Engineer: The target is 60S ribosomal protein L27 from fabids: MVKFLKPNKAVVMLQGRFAGRKAVIIRSFDEGTRDRPYGHCLVAGISKYPSKVIRKDSAKKTAKKSRVKAFIKLVNYTHVMPTRYTLDVDLKEVVTPDVLVSKDKKVTAAKETKKRLEERFKSGKNRWFFSKLRF

The starting antibody Fv, numbered sequentially along each chain, is: VH: QVQLVQSGAEVKKPGASVKVSCKASGYTFTSYMLNWMRQAPGQGLEWMGWIAPLTGFKTYADKFQGRVTFTLDTSISTAYMELSRLRSDDTAVYYCARDGDDSQGFDYWGQGTLVTVSS VL: DVVMTQSPLSLPVTLGQPASISCRSSQSVPDSRGNSLLHWYLQKPGQSPQLLIYLASKRASGVPDRFSGSGSGTDFTLKISRVEAEDVGVYYCMQDGIEPLTFGQGTKLEIK

A model of the two together, with the target as the first chain:
Amino acid sequence: MVKFLKPNKAVVMLQGRFAGRKAVIIRSFDEGTRDRPYGHCLVAGISKYPSKVIRKDSAKKTAKKSRVKAFIKLVNYTHVMPTRYTLDVDLKEVVTPDVLVSKDKKVTAAKETKKRLEERFKSGKNRWFFSKLRF
Amino acid sequence: QVQLVQSGAEVKKPGASVKVSCKASGYTFTSYMLNWMRQAPGQGLEWMGWIAPLTGFKTYADKFQGRVTFTLDTSISTAYMELSRLRSDDTAVYYCARDGDDSQGFDYWGQGTLVTVSS
Amino acid sequence: DVVMTQSPLSLPVTLGQPASISCRSSQSVPDSRGNSLLHWYLQKPGQSPQLLIYLASKRASGVPDRFSGSGSGTDFTLKISRVEAEDVGVYYCMQDGIEPLTFGQGTKLEIK
């Protein structure tokens, strides 16, 4: 198993629609699969980052600022930048390769992923992951 | 058994470059990141950066940005560190070290390569 | 950069007696689970460093149980319950939670 591209490792997307976005590895396929005969991984990432929350904000404003939009994608190992950061949010039962081939499962998985990422953001943990990269 | 074997000691003049090799054995070379450190005589350890052999990605500490280059030859399980425009304060023992599984720090180190820069 | 400060820098110890080395970081270095990304190495005379303790408190493979690590936040301690002759060398703490990765200055342990 490639130790720096295994579940719970944070990566930065290098190509495609979500280039520059942070994601976490949910599942790794070091030897590939039939459909993808190369090293690749299933990731969940941030498509829309939460805003900074300040103490004087109302509960309603805080909830709005804490919203996250998420994406789920299969990505080639060479299309992600490894990092030393981790994100231990339990998504392995929610985010599976099967959800990508079923519209209903994809919607359900995206909804639950968004919820769990928002909960982690509100805890104040993993601040690097929830911050937009500056280019 | 895991082993990192480095190239031998080198003596260089200021302004030259040096290329240190680190040959890995006993594990899957492409599965672990490698870190480079140095240690000036009588001083502590300084991190220089890392390289991810599977993808070729690398990061250099800001202090060395522009002077250091990490490269690989995966066919012989070997990593290289090249430091250019050498100065006398680059005199140090240079180490490669494997990044351990599950955030376990640097679990295996090369034996070190002394680089001496003198006029 | 995270500054790692060790004390003492020189530690003469009588064989069989305990030893304690302090490491303080200028900021905390947690992983996603709250573990401290703080590791201890021993560099014996004429050798490269070797891993002793990882994640503040876990012993690396083959490290005797007389070595223990503790601490959280920014304050960490390496203890040797009974110093043996083979323990002579320089001890370094390192953090790998925030780049650049940084080491303490080292603590030279000697038998007096």
């Amino acid at each position: 198993m490639v130790k720096f591209l295994k579940p719970n490792k944070a990566v930065v997307m290098l190509q495609g629609r979500f280039a520059g976005r942070k994601a976490v590895i949910i599942r790794s396929f070091d030897e590939g699969t039939r459909d993808r005969p190369y090293g690749h991984c299933l990731v969940a990432g941030i498509s829309k980052y939460p805003s900074k929350v300040i103490r004087k904000d109302s509960a309603k404003k805080t909830a709005k600022k804490s919203r996250v939009k998420a994406f789920i994608k299969l990505v080639n190992y060479t299309h992600v930048m490894p990092t030393r950061y981790t994100l231990d949010v339990d998504l392995k039962e929610v985010v599976t390769p099967d959800v990508l081939v079923s519209k209903d499962k994809k919607v359900t998985a995206a909804k639950e992923t968004k919820k769990r990422l928002e909960e982690r953001f509100k805890s104040g943990k993993n601040r690097w992951f929830f911050s937009k990269l500056r280019f | 058994q895991v082993q990192l074997v480095q190239s031998g000691a080198e003596v260089k003049k200021p302004g030259a470059s040096v290329k240190v090799s680190c040959k890995a054995s006993g594990y899957t070379f492409t599965s672990y990141m490698l870190n480079w450190m140095r240690q000036a005589p009588g001083q502590g350890l300084e991190w220089m950066g890392w390289i991810a052999p599977l993808t070729g990605f690398k990061t250099y500490a800001d202090k060395f940005q522009g002077r250091v280059t990490f490269t690989l030859d995966t066919s012989i399980s070997t990593a290289y560190m090249e430091l250019s425009r050498l100065r006398s304060d680059d005199t140090a023992v240079y180490y490669c070290a494997r990044d351990g599984d599950d955030s376990q720090g640097f679990d295996y180190w090369g034996q070190g390569t002394l680089v001496t820069v003198s006029s | 950069d995270v500054v790692m400060t060790q004390s003492p820098l020189s530690l003469p110890v009588t064989l069989g007696q305990p030893a304690s080395i302090s490491c303080r970081s200028s900021q905390s270095v947690p992983d996603s689970r709250g573990n401290s990304l703080l590791h201890w190495y021993l560099q014996k005379p004429g050798q490269s460093p070797q891993l002793l303790i990882y994640l503040a408190s876990k012993r690396a493979s083959g490290v005797p149980d007389r070595f223990s690590g503790s601490g959280s936040g920014t304050d960490f301690t390496l203890k040797i319950s009974r110093v043996e002759a083979e323990d002579v060398g320089v001890y370094y703490c390192m953090q790998d939670g925030i780049e650049p990765l940084t080491f303490g200055q080292g603590t030279k342990l000697e038998i007096k």

All structures and binding effects here are computational predictions, not experimental measurements.

The first design is H:G56->R, in CDR-H2. What happens?

Analyst: The glycine has no stable contact with the target. Computed binding goes down sharply, and no reliable bound arrangement emerges. The loop may need glycine's backbone freedom.

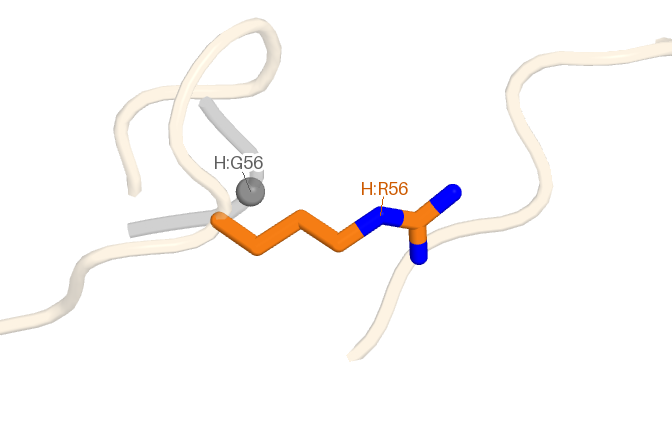
H:G56->R, with the old side chain gray and the new one orange; target residues, blue in close-ups, are too distant to appear here. Each close-up shows one of several predicted models, with close polar atoms joined by dashes; some don't hold up in repeat predictions, and the text doesn't count them.

Engineer: What about H:G100->Y, in CDR-H3?

Analyst: This glycine also lacks a consistent partner. Computed binding falls a long way, leaving the complex uncertain. A bulky ring might disturb the neighbouring binder aspartates, which pair with target K3, K6 and R84.

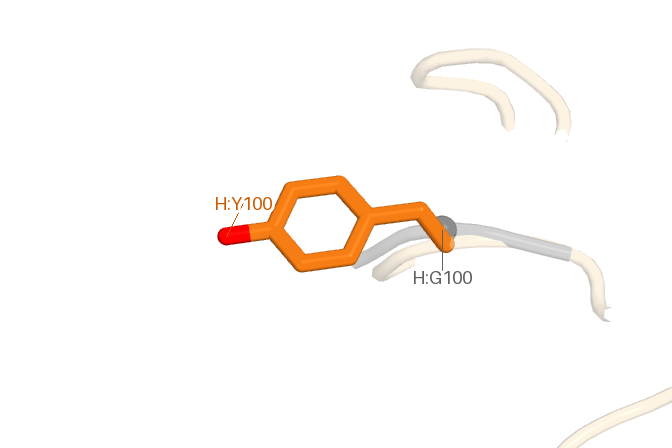
H:G100->Y, with no target residue near enough to draw.

Engineer: And H:S31->D together with L:S32->T?

Analyst: H:S31 shares a backbone hydrogen bond with target K3, while L:S32 lies along target T86, L87 and D88. Computed binding goes up, making this the parent sequence. H:D31 keeps the backbone bond, touches target M1 and V2, and hydrogen-bonds to M1's backbone. L:T32 retains only the bond to T86, and L:R33 loses its salt bridge to D88. The added heavy-chain contacts may explain the gain, but neither change is tested alone.

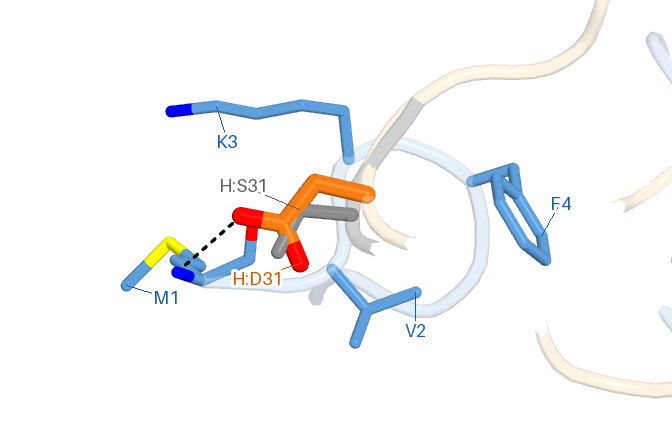
H:S31->D beside target M1, V2, K3 and F4.

Engineer: Next, H:T55->Y, H:D101->Q and L:D96->E?

Analyst: H:T55 grazes target Y77 and P82. H:D101 forms salt bridges with target K3 and K6, and L:D96 with R84. There is a large drop in computed binding, with no dependable structure. Lost charge pairing, altered reach or crowding could each contribute.

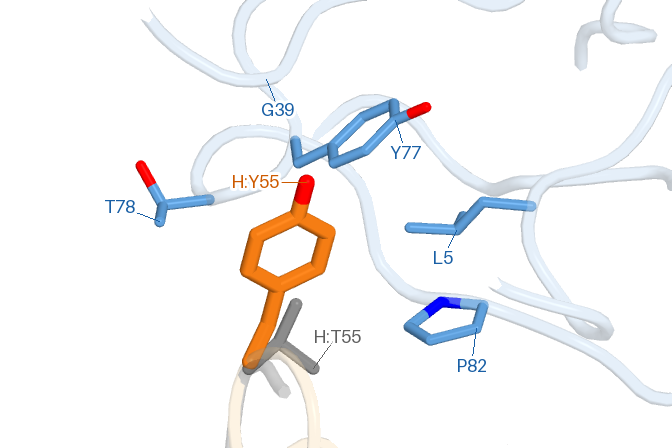
H:T55->Y overlaid on the parent's pose, near target Y77, T78 and P82.

Engineer: Suppose H:T55->I accompanies H:G100->Y?

Analyst: The threonine only brushes the target, and the glycine holds no contact. Computed binding goes far down, and the antibody cannot be placed reliably. The tyrosine is the likelier cause, given its earlier result.

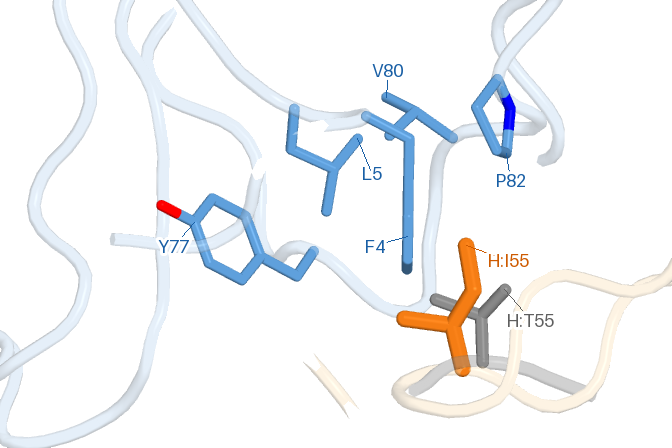
H:T55->I near target F4, Y77, V80 and P82.

Engineer: How does H:G100->Y fare alone on this parent sequence?

Analyst: The glycine still has no regular partner. Again computed binding drops steeply without a settled complex, so tyrosine alone could account for the previous loss.

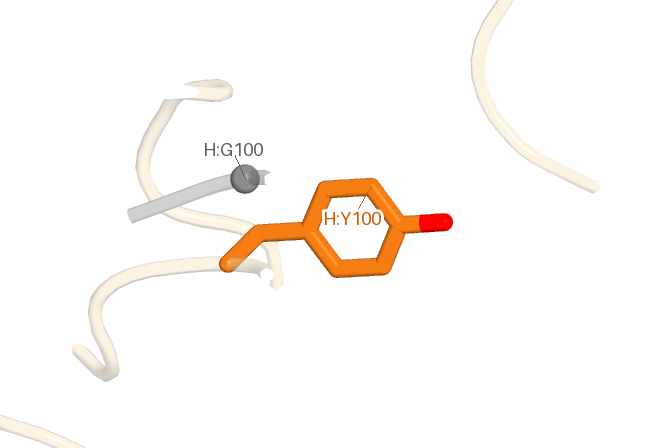
H:G100->Y, with no target residue in drawing range.

Engineer: What about H:T55->I with L:I98->L?

Analyst: H:T55 skims target Y77 and P82, and L:I98 skims Y85. Computed binding goes down substantially. H:I55 rests against target F4, Y77, T78 and P82, while L:L98 stays marginal. L:G97 gains a hydrogen bond to Y85, but H:D31 loses its bond to M1 and H:M33 leaves P82. These mixed shifts do not readily explain so large a loss.

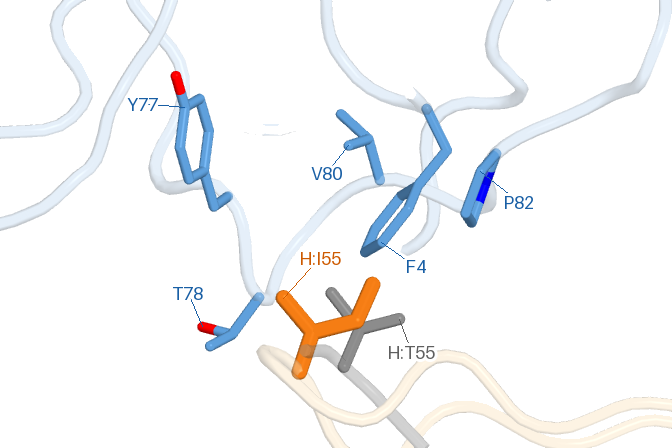
H:T55->I among target F4, Y77, T78 and P82.

Engineer: And L:R33->K, L:D96->W and L:L101->W?

Analyst: L:R33 touches target D88. The other two meet target R84, the aspartate through a salt bridge. Computed binding plunges, and no trustworthy arrangement remains. Two large rings may crowd R84 while removing one of its charge partners, though the changes are not separated.

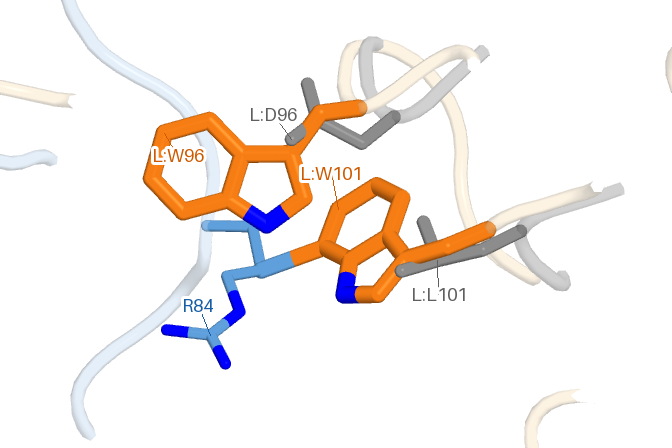
L:D96->W and L:L101->W around target R84.

Engineer: What does H:K58->R with H:G100->Y do?

Analyst: Neither original residue contacts the target consistently. Computed binding is much lower, with the complex unresolved. The tyrosine probably suffices for that, so little can be said about the arginine.

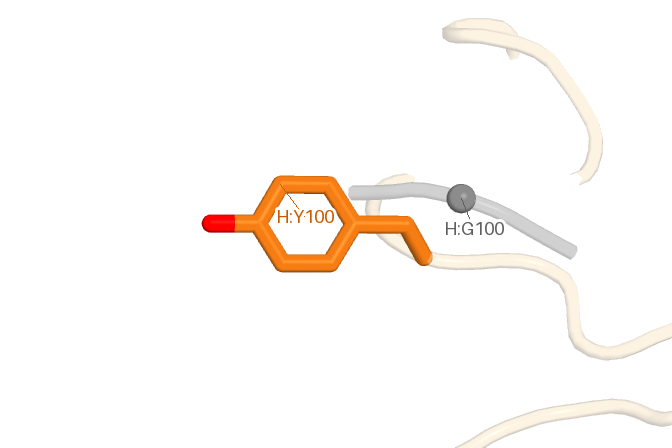
H:G100->Y, with no target residue close enough to show.

Engineer: How about H:D31->Y, L:I98->L and L:E99->L?

Analyst: H:D31 engages target M1, V2 and K3. L:I98 brushes target Y85, and L:E99 brushes R84 and Y85. Computed binding goes down. H:Y31 keeps its neighbours but loses the hydrogen bond to M1, neither leucine holds a contact, and L:L101 leaves R84. Those losses may outweigh new contacts elsewhere with target T78, R84 and Y85.

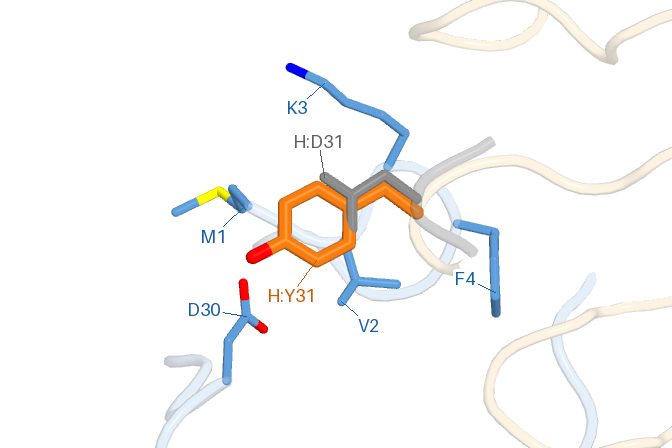
H:D31->Y beside target M1, V2, K3 and F4.

Engineer: Now H:T55->I, L:R33->D and L:I98->L?

Analyst: L:R33 leans on target D88, while the other two make glancing contacts. Computed binding rises, and all three changes enter the parent sequence. L:D33 forms a salt bridge with target R120 and hydrogen bonds with T86, N126 and the D88 backbone. H:I55 sits against target Y77, T78 and P82, and L:L98 remains peripheral.

The same design without L:R33->D does far worse, so the aspartate makes the difference in this background. Its short, acidic side chain seems to suit that polar site despite the like charge of D88 nearby.

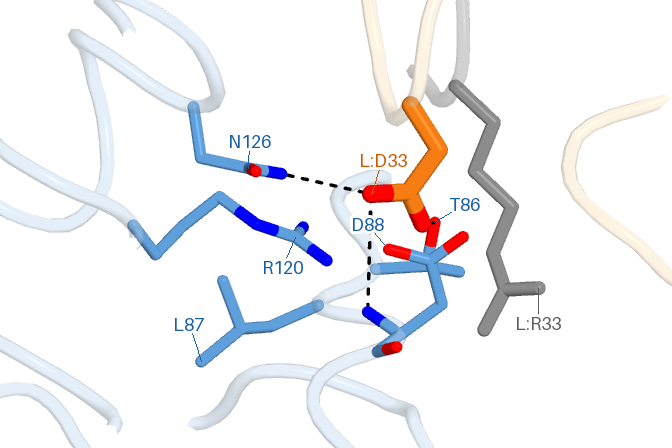
L:R33->D, with the old binder overlaid on the new pose, among target T86, L87, D88, R120 and N126.

Engineer: What follows from H:A52->M?

Analyst: The alanine sits against target F4. Computed binding falls heavily, with no credible placement. There is probably too little room there for methionine.

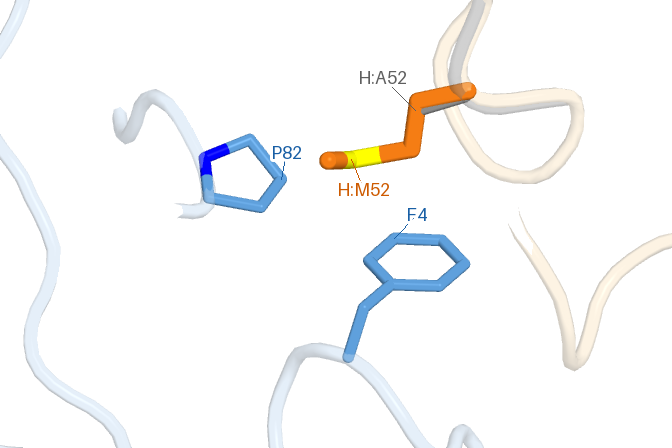
H:A52->M overlaid on the parent's pose, near target F4 and P82.

Engineer: And H:S103->Q?

Analyst: This CDR-H3 serine hydrogen-bonds to the backbone of target R84. The change takes computed binding up and joins the parent sequence. Glutamine trades that bond for contact with target T86, so its longer reach may fill the interface better.

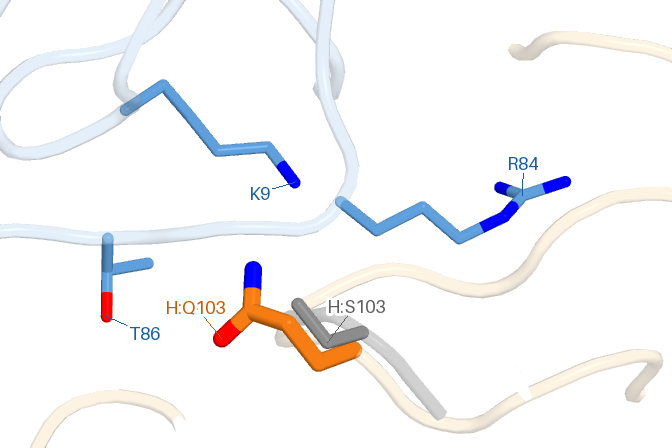
H:S103->Q near target K9, R84 and T86.

Engineer: What about H:L54->I with L:G97->Y?

Analyst: H:L54 nestles against target V2 and Y77, and the L:G97 backbone hydrogen-bonds to Y85. Computed binding goes down markedly, and the new contacts are uncertain. Isoleucine's branching could spoil the fit, or tyrosine could distort CDR-L3.

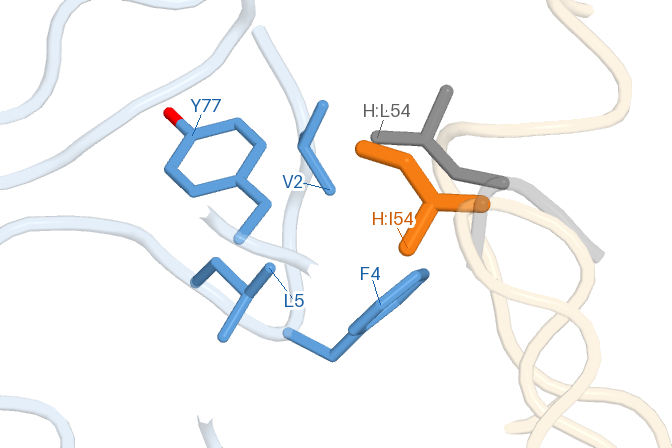
H:L54->I overlaid on the parent's pose, near target V2, F4, L5 and Y77.

Engineer: How does L:D33->H do?

Analyst: The aspartate bonds with target T86, N126 and the L87 and D88 backbones, and pairs with R120. A steep fall in computed binding follows, without a reliable complex. Histidine is larger and lacks the negative charge, so it probably cannot sustain that network.

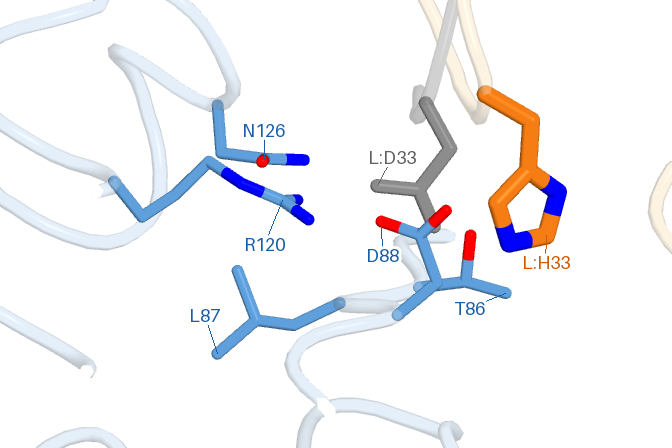
L:D33->H among target T86, L87, D88, R120 and N126.

Engineer: And H:N35->D with L:P30->V?

Analyst: H:N35 has no persistent contact in this parent sequence, while L:P30 rests on target Y85. Computed binding drops greatly, with no clear bound structure. Losing proline may loosen CDR-L1, or the added charge may be poorly accommodated.

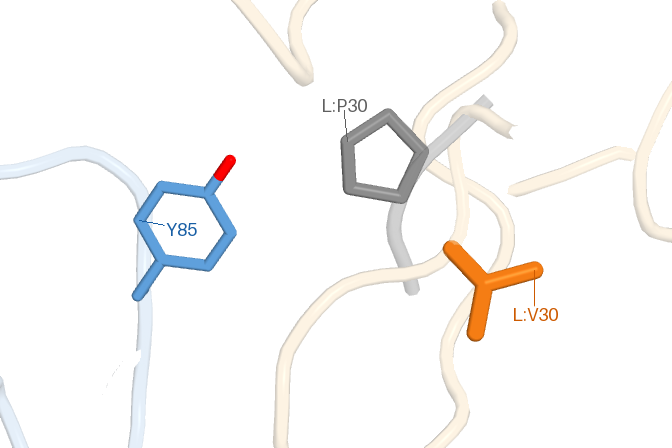
L:P30->V overlaid on the parent's pose, beside target Y85.

Engineer: Which design is best overall?

Analyst: The one carrying H:S31->D, H:T55->I, H:S103->Q, L:S32->T, L:R33->D and L:I98->L. Its computed binding is far above the start, and its interface is confidently predicted.

Its sequence is: VH: QVQLVQSGAEVKKPGASVKVSCKASGYTFTDYMLNWMRQAPGQGLEWMGWIAPLIGFKTYADKFQGRVTFTLDTSISTAYMELSRLRSDDTAVYYCARDGDDQQGFDYWGQGTLVTVSS VL: DVVMTQSPLSLPVTLGQPASISCRSSQSVPDTDGNSLLHWYLQKPGQSPQLLIYLASKRASGVPDRFSGSGSGTDFTLKISRVEAEDVGVYYCMQDGLEPLTFGQGTKLEIK

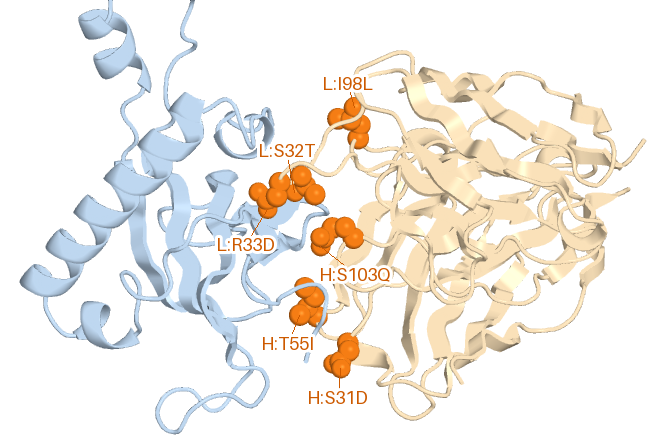
The whole final complex, with the target pale blue, the binder pale orange and side chains that differ from the start as orange spheres.

Engineer: So what does this target want from a binder?

Analyst: The predictions favor acidic side chains facing its basic residues: H:D101 and H:D102 at the target's K3 and K6 patch, H:D99 and L:D96 at R84, and L:D33 at R120. Evidence for individual choices is clearest for L:D33 and for H:Q103, which reaches target T86.

The best model also places H:D31 against the target's N-terminus, H:M33 and a small H:A52 against F4, and hydrophobic H:L54, H:I55 and H:F57 across V2, L14, Y77, M81 and P82. L:P30, L:T32, L:L37 and the L:G97 backbone meet target Y85.

The predictions disfavor arginine at H:G56, tyrosine at H:G100, methionine at H:A52 and histidine at L:D33. Less certainly, they argue against large rings around target R84 and against removing the acids that pair with its positive charges.